# Side-chain replacements in a minibinder against a putative ferric reductase

The target was a putative ferric reductase from Nocardioides, possibly a single domain of the protein. Its site consisted mainly of loops and helical segments bearing aromatic, aliphatic and charged side chains.

Target sequence: MPAVLSGPHGRFVHGKGTDRQVWIAGGVGVTPFLSWLRSLDEQPPPDRVDFFYSVSQESDGEVPYLAEMRAILERHPEVDLHVVRSAVDGRLTARRVLERSGADPRHLSIFMCGPEPMVRDLQQGFRADGVSALRIHREHFDWR

Starting binder, 63 residues: GFTPAQRQFFEDLLVVGRYEAREAGNTSDDPYDIVDWLEAEGQMPPEQAAVLREFVRERARQQ

This is the structural model for those sequences.
């Protein structure tokens, strides 16, 4: 079993990707990424990661685990956290992810976990913008 | 039963799920209501919601 687990039986691991990555979490989909963050001291991240965490709240004051995530990432500057608030920033799109990260879609690996409509729309957008399907990874919470 | 890693994952999931439900106007503290909400809102497929309910039941029996 790889050293990083994304769920009870999951094989959602960042080691499967290239050295340039984007991680996208929506809602409860943040939980596998929280597991990754907690293990970063033992399982270093790739060279550059842009981690997008989409929340429905208009403020970041009481978002669960946000303070913990920021504290971890102070030790891992290769990972940039982008908190996205849909009421303020609009819905997250593949175009905005690519613009905010500056990532080259030809070399980018993407890891996503979140509500099906969000993940489906993002996957379609990344494909349209030139990210290979082989480098787009979706966690499905495949338990049992 | 669930391993310690699985328990931590499910506890974290319930914490975030309660937050998301509360932001949508569901102020319940009952974890069964949170799982129902997550499934109904499309944040969790039915098969996975069933596993989370099993975790909730086991947690309740151990208290």
């Amino acid at each position: 079993m790889p050293a990083v687990l994304s769920g009870p039986h999951g094989r959602f691991v960042h080691g499967k990707g290239t050295d340039r990555q984007v991680w996208i979490a929506g809602g409860v989909g943040v939980t596998p990424f929280l597991s990754w963050l907690r293990s970063l001291d033992e399982q270093p991240p790739p060279d550059r990661v842009d981690f997008f965490y989409s929340v429905s709240q208009e403020s970041d004051g009481e978002v669960p685990y946000l303070a913990e995530m920021r504290a971890i990432l102070e030790r891992h500057p290769e990972v940039d956290l982008h908190v996205v608030r849909s009421a303020v920033d609009g819905r997250l799109t593949a175009r905005r992810v690519l613009e905010r990260s500056g990532a080259d879609p030809r070399h980018l690996s993407i890891f996503m976990c979140g509500p099906e409509p969000m993940v489906r729309d993002l996957q379609q957008g990344f494909r349209a913008d030139g990210v290979s399907a082989l480098r787009i990874h979706r966690e499905h919470f495949d338990w049992r | 039963g669930f391993t310690p890693a699985q328990r931590q994952f499910f506890e974290d999931l319930l914490v975030v799920g309660r937050y998301e439900a509360r932001e949508a106007g569901n102020t319940s503290d009952d974890p069964y209501d949170i799982v129902d909400w997550l499934e109904a809102e499309g944040q969790m497929p039915p098969e996975q919601a069933a596993v989370l309910r099993e975790f909730v039941r086991e947690r309740a029996r151990q208290q």

Binder helix 1 lay across target Val28, Val30, Thr31, Tyr65 and Trp143, while helix 3 met the target segment from His140 to Arg144. Nothing was measured in a laboratory; all structures and outcomes were computed. Each step was made on the best design so far, called the baseline, and compared with it.

## Leu13Val

Taken alone, Leu13Val was predicted to bind about as tightly as the baseline. In binder helix 1, leucine had touched target Val28, Thr31 and Trp143, whereas the shorter valine reached only Thr31. A smaller hydrophobic residue apparently sufficed, but leucine was retained.

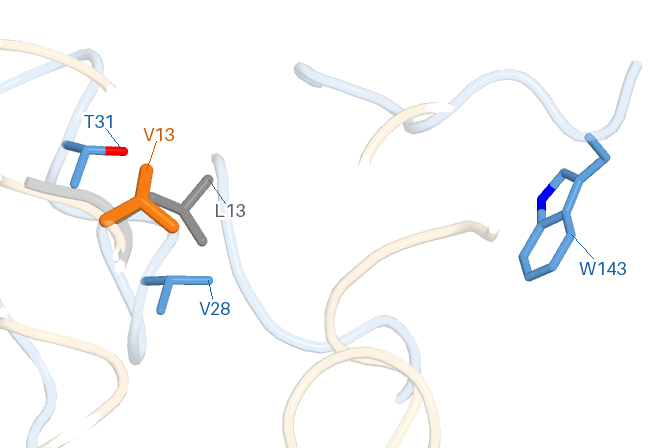
Leu13Val beside target Val28, Thr31 and Trp143, with the old side chain gray, the new one orange and target residues blue. Only one of the repeated predictions is pictured each time, with dashes for its possible hydrogen bonds; the text goes by what most predictions agree on, which may be fewer bonds.

## Phe2Leu/Phe9Ser/Leu13Glu

Calculations indicated that Phe2Leu/Phe9Ser/Leu13Glu disfavored complex formation. Binder Phe9 had rested against target Gly7, Thr31, Pro32, Phe141 and Trp143; serine instead touched target Pro8 and hydrogen-bonded to Ser35. Binder Glu13 kept only target Thr31, and loop position 2 had no stable contact in either form. Reduced hydrophobic coverage was a plausible cause, although no replacement was isolated. The set was discarded.

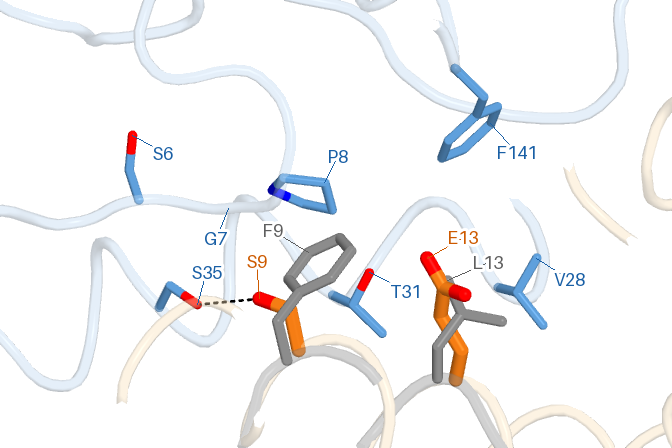
Phe9Ser and Leu13Glu near target Pro8, Val28, Thr31, Ser35 and Phe141.

## Val15Asp/Leu38Tyr/Gln43Leu

Given Val15Asp/Leu38Tyr/Gln43Leu, the binder was expected to bind far worse. Its Asp15 only grazed target Tyr65, against which valine had packed, and its Asp12 lost target Leu34 and Tyr65. In binder helix 2, Tyr38 preserved the contact with target Val28, while loop residue Leu43 left target Pro115 and scarcely reached Phe141. None was kept.

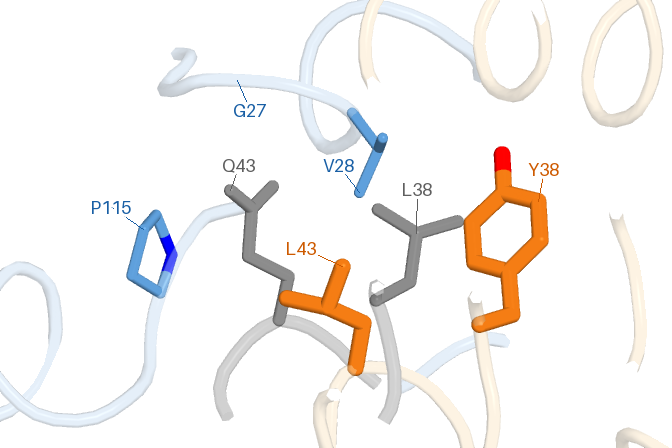
Gln43Leu and Leu38Tyr with target Gly27, Val28 and Pro115.

## Val15Asp

Under Val15Asp alone, the modelled interaction was disfavored. Aspartate still touched target Tyr65 and even hydrogen-bonded to it, while binder Tyr19 lost its bond to target Gln57. The cost of desolvating a carboxylate beside an aromatic ring may have outweighed the new bond. The loss was smaller than in the preceding step, suggesting that the other replacements had added to it there. Valine stayed.

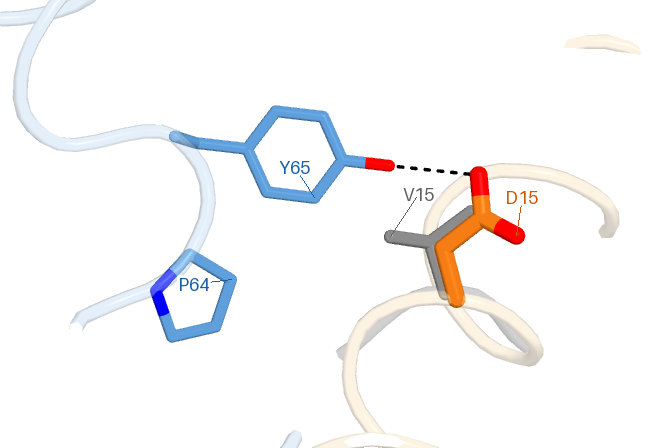
Val15Asp beside target Pro64 and Tyr65.

## Gln48Tyr

The Gln48Tyr variant was predicted to bind about as tightly as the baseline. In binder helix 3, tyrosine preserved packing against target Phe141 and Trp143 but gave up glutamine's hydrogen bonds to the backbone of target His140 and Phe141. Those bonds seemed dispensable, or were offset by aromatic packing. The baseline stood.

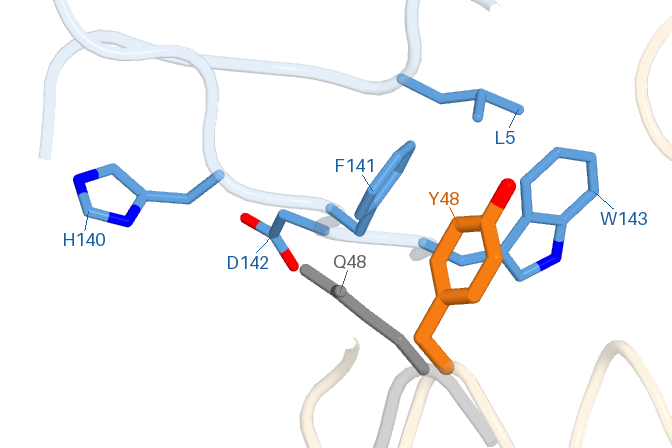
Gln48Tyr with target His140, Phe141, Asp142 and Trp143.

## Tyr19Glu

Calculations indicated that Tyr19Glu was roughly neutral toward complex formation. The helix 1 tyrosine had hydrogen-bonded to target Gln57 and covered Val63 and Pro64; glutamate touched only Pro64. Elsewhere, binder Glu23 approached the like charge of target Glu62, while binder Gly42 gained a possibly compensating backbone hydrogen bond with target Glu116. The replacement was not adopted.

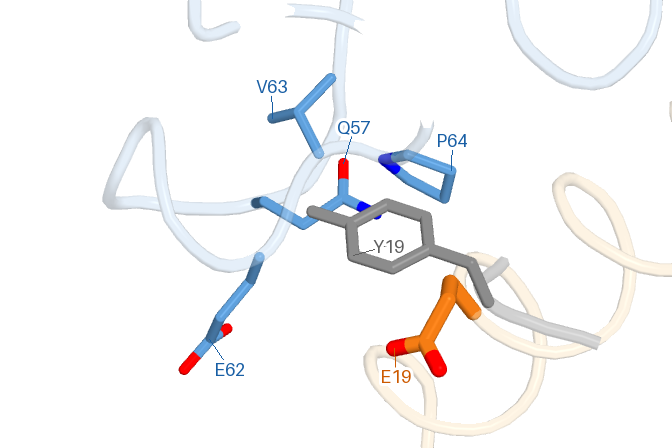
Tyr19Glu near target Gln57, Glu62, Val63 and Pro64.

## Tyr19Leu

With Tyr19Leu, the binder was expected to bind worse. Leucine likewise retained only target Pro64, and binder Glu23 again neared target Glu62, this time without the added backbone bond. The contacts at position 19 itself did not explain why leucine fared worse than glutamate. Tyrosine remained.

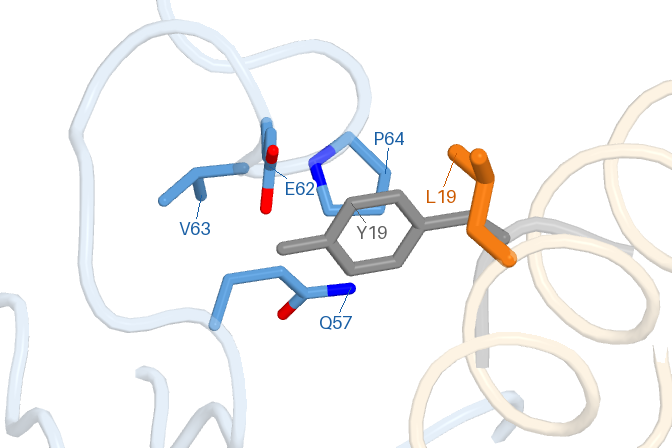
Tyr19Leu near target Gln57, Glu62, Val63 and Pro64.

## Gln48His

Under Gln48His, the modelled interaction was essentially unaffected. Histidine lay against target Trp143 and hydrogen-bonded to it, in place of glutamine's bonds to target His140 and Phe141. The position appeared to accept several arrangements, and the baseline was unchanged.

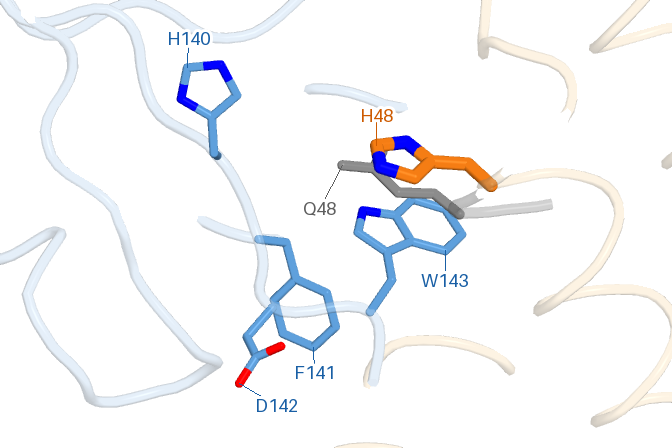
Gln48His with target His140, Phe141, Asp142 and Trp143.

## Leu52Gln

By itself, Leu52Gln gave predicted binding similar to the baseline's. The helix 3 leucine had only brushed target Trp143, and glutamine made no lasting contact, so little was probably at stake. Leucine was kept.

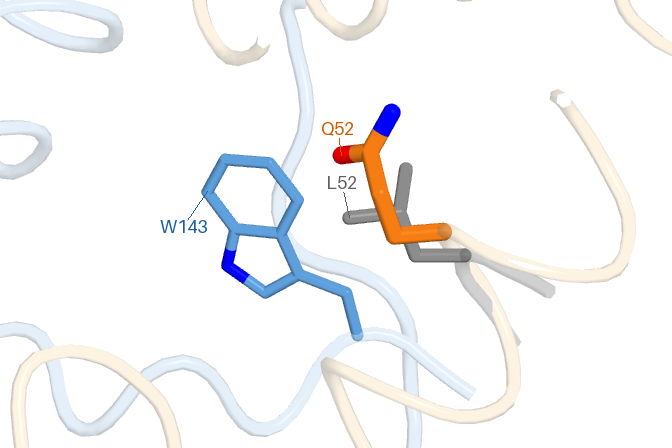
Leu52Gln near target Trp143.

## Phe9Lys

Calculations indicated that Phe9Lys disfavored complex formation. Lysine lost the ring's contacts, including target Thr31, Pro32, Phe141 and Trp143, and merely grazed Ser35. A new hydrogen bond from binder Gln6 to the backbone of target Trp143 apparently could not make up for the vacated hydrophobic patch. The variant was dropped.

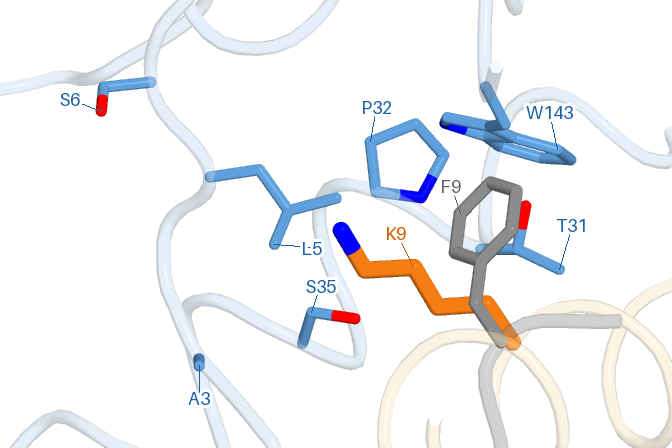
Phe9Lys with target Thr31, Pro32, Ser35 and Trp143.

## Glu54Asp

Given Glu54Asp, the binder was expected to bind much as before. Neither acid at this helix 3 position engaged the target consistently, which probably made the shortening unimportant. Glutamate stayed.

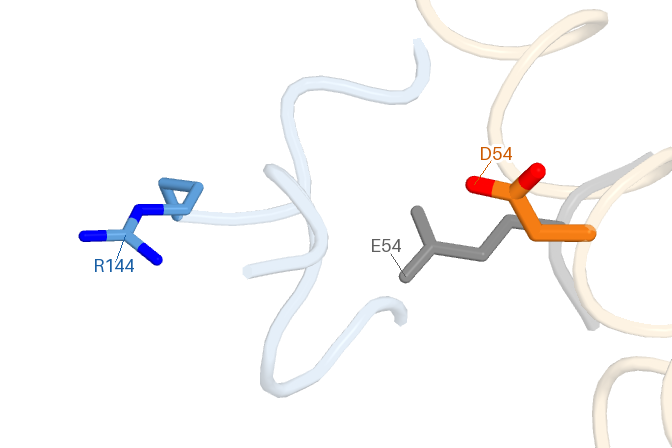
Glu54Asp near target Arg144.

## Val51Phe

Val51Phe left the modelled interaction about the same. Valine in helix 3 had touched target Trp143 and Arg144, whereas the bulkier phenylalanine found no stable partner. These contacts seemed to contribute little, and the baseline stood.

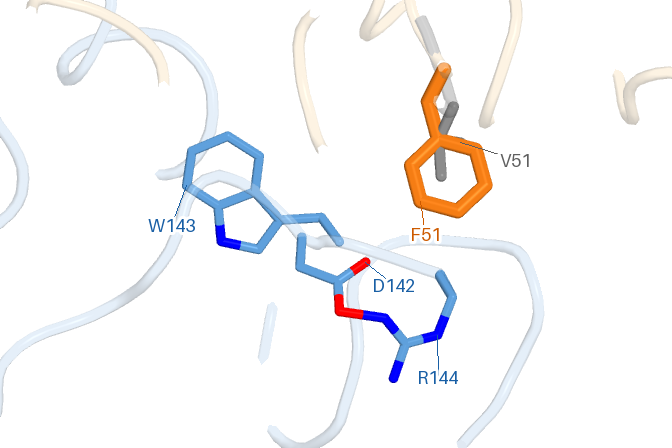
Val51Phe near target Asp142, Trp143 and Arg144.

## Gln6Glu

Taken alone, Gln6Glu was predicted to bind about as tightly as the baseline. Early in helix 1, glutamine had lacked a stable contact, and glutamate reached target Val4. Pairing an acid with a nonpolar residue presumably offered little, and it was not retained.

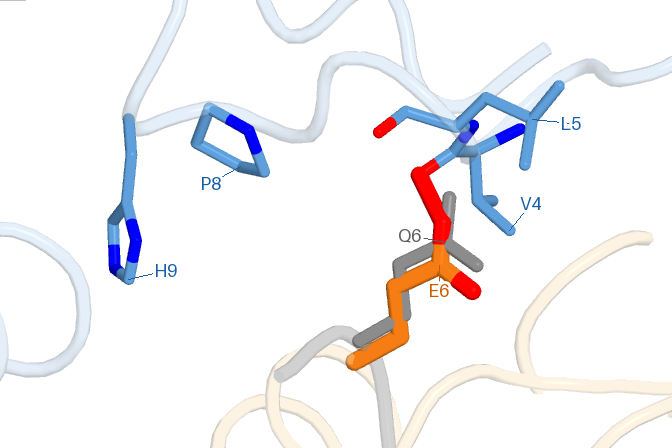
Gln6Glu with target Val4, Leu5, Pro8 and His9.

## Gln8Arg/Phe10Trp/Gln48Arg

Calculations indicated that Gln8Arg/Phe10Trp/Gln48Arg favored complex formation. Binder Arg48 kept a hydrogen bond to the backbone of target Phe141 and added a salt bridge with target Asp142, which neutral glutamine could not form. Binder Trp10 presented a larger ring than phenylalanine to target Trp143, while binder position 8 still only skimmed target Arg38. Charge pairing and broader aromatic packing could both have helped, but their effects were not separated. All three replacements entered the baseline.

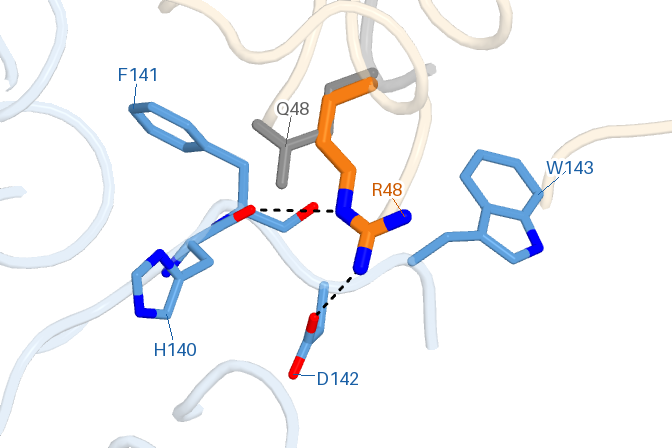
Gln48Arg with target His140, Phe141, Asp142 and Trp143.

## Phe9Asn

With Phe9Asn, the binder was expected to bind better than the new baseline. Here phenylalanine had touched only target Thr31, Pro32 and Phe141, and asparagine lay against Trp143 instead. Binder Trp10 gained a hydrogen bond to the backbone of target Trp143, binder Leu13 regained contact with that residue, and binder Phe2 reached target Arg144. The smaller side chain may have let the neighboring tryptophan settle, an option absent when serine and lysine were tried. Phe9Asn was carried forward.

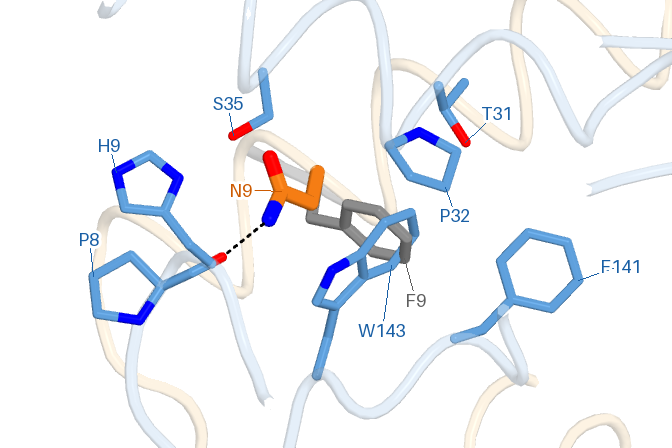
Phe9Asn with target Thr31, Pro32, Phe141 and Trp143.

## Gln6Val/Val16Met/Glu23Asp

Under Gln6Val/Val16Met/Glu23Asp, the modelled interaction was strongly disfavored. Binder Val6 kept target Trp143 and added Arg144; binder Met16 kept target Val28, Val30 and Tyr65 and added Pro64. Binder Asp23 exchanged contact with target Gln57 for a hydrogen bond to Ser56. Binder Trp10, however, lost its bond to the target backbone. Methionine's bulk may have shifted helix 1, but the contacts did not clearly explain so large a loss. The set was rejected.

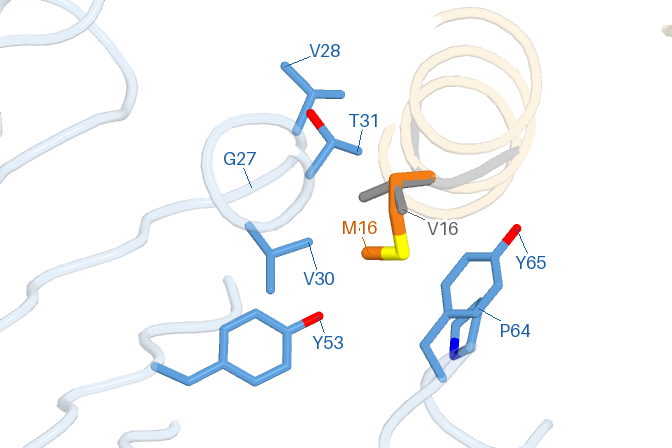
Val16Met among target Val28, Val30, Pro64 and Tyr65.

## Phe2Met/Leu13Asn/Gly17Thr

The Phe2Met/Leu13Asn/Gly17Thr variant was predicted to bind far less tightly than the baseline. It could not be placed reliably on the target, so its contacts were unknown. Previously, binder Phe2 had touched target Arg144, binder Leu13 had spanned target Val28, Thr31, Phe141 and Trp143, and binder Gly17 had grazed target Val28. Polarity at position 13 or crowding at 17 could have been responsible, though neither was isolated. The baseline was retained.

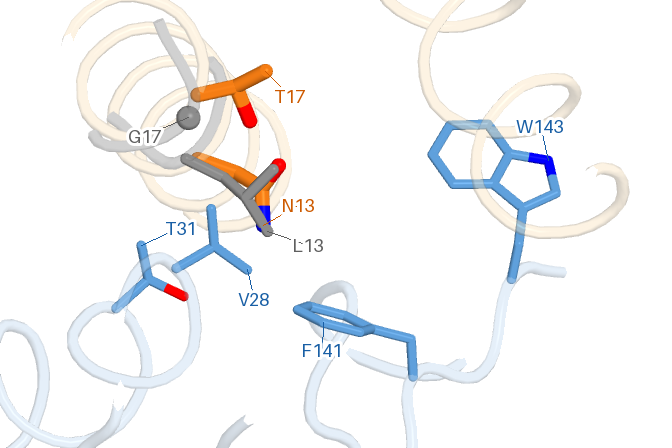
Leu13Asn and Gly17Thr with target Val28, Thr31, Phe141 and Trp143.

## The resulting design and the target's preferences

The best design carried Gln8Arg/Phe9Asn/Phe10Trp/Gln48Arg. Its interface was modelled confidently, and its predicted binding was far better than the starting design's.

Final sequence: GFTPAQRRNWEDLLVVGRYEAREAGNTSDDPYDIVDWLEAEGQMPPERAAVLREFVRERARQQ

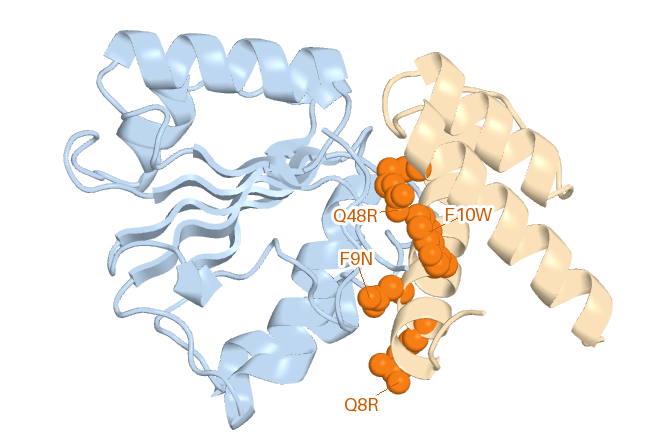
The final complex, with the target pale blue, the binder pale orange and side chains that differ from the start as orange spheres.

The predictions favored a nonpolar face on binder helix 1: leucine at 13, where valine was also tolerated, and valines at 15 and 16, together covering target Val28, Val30, Thr31 and Tyr65. Beside them, binder Asp12, never itself replaced, paired with target Arg38. Around target Phe141 and Trp143, the preferred binder combination was tryptophan at 10, asparagine at 9 and arginine at 48, although the arginine's salt bridge was absent from the final model.

The predictions argued against aspartate at binder position 15, leucine at 19 and, alongside Phe10, lysine at 9. Combinations placing a polar residue at 13 or methionine at 16 also fared poorly. Single replacements at 6, 51, 52 and 54 made little difference, and an extra contact or hydrogen bond did not by itself ensure better predicted binding.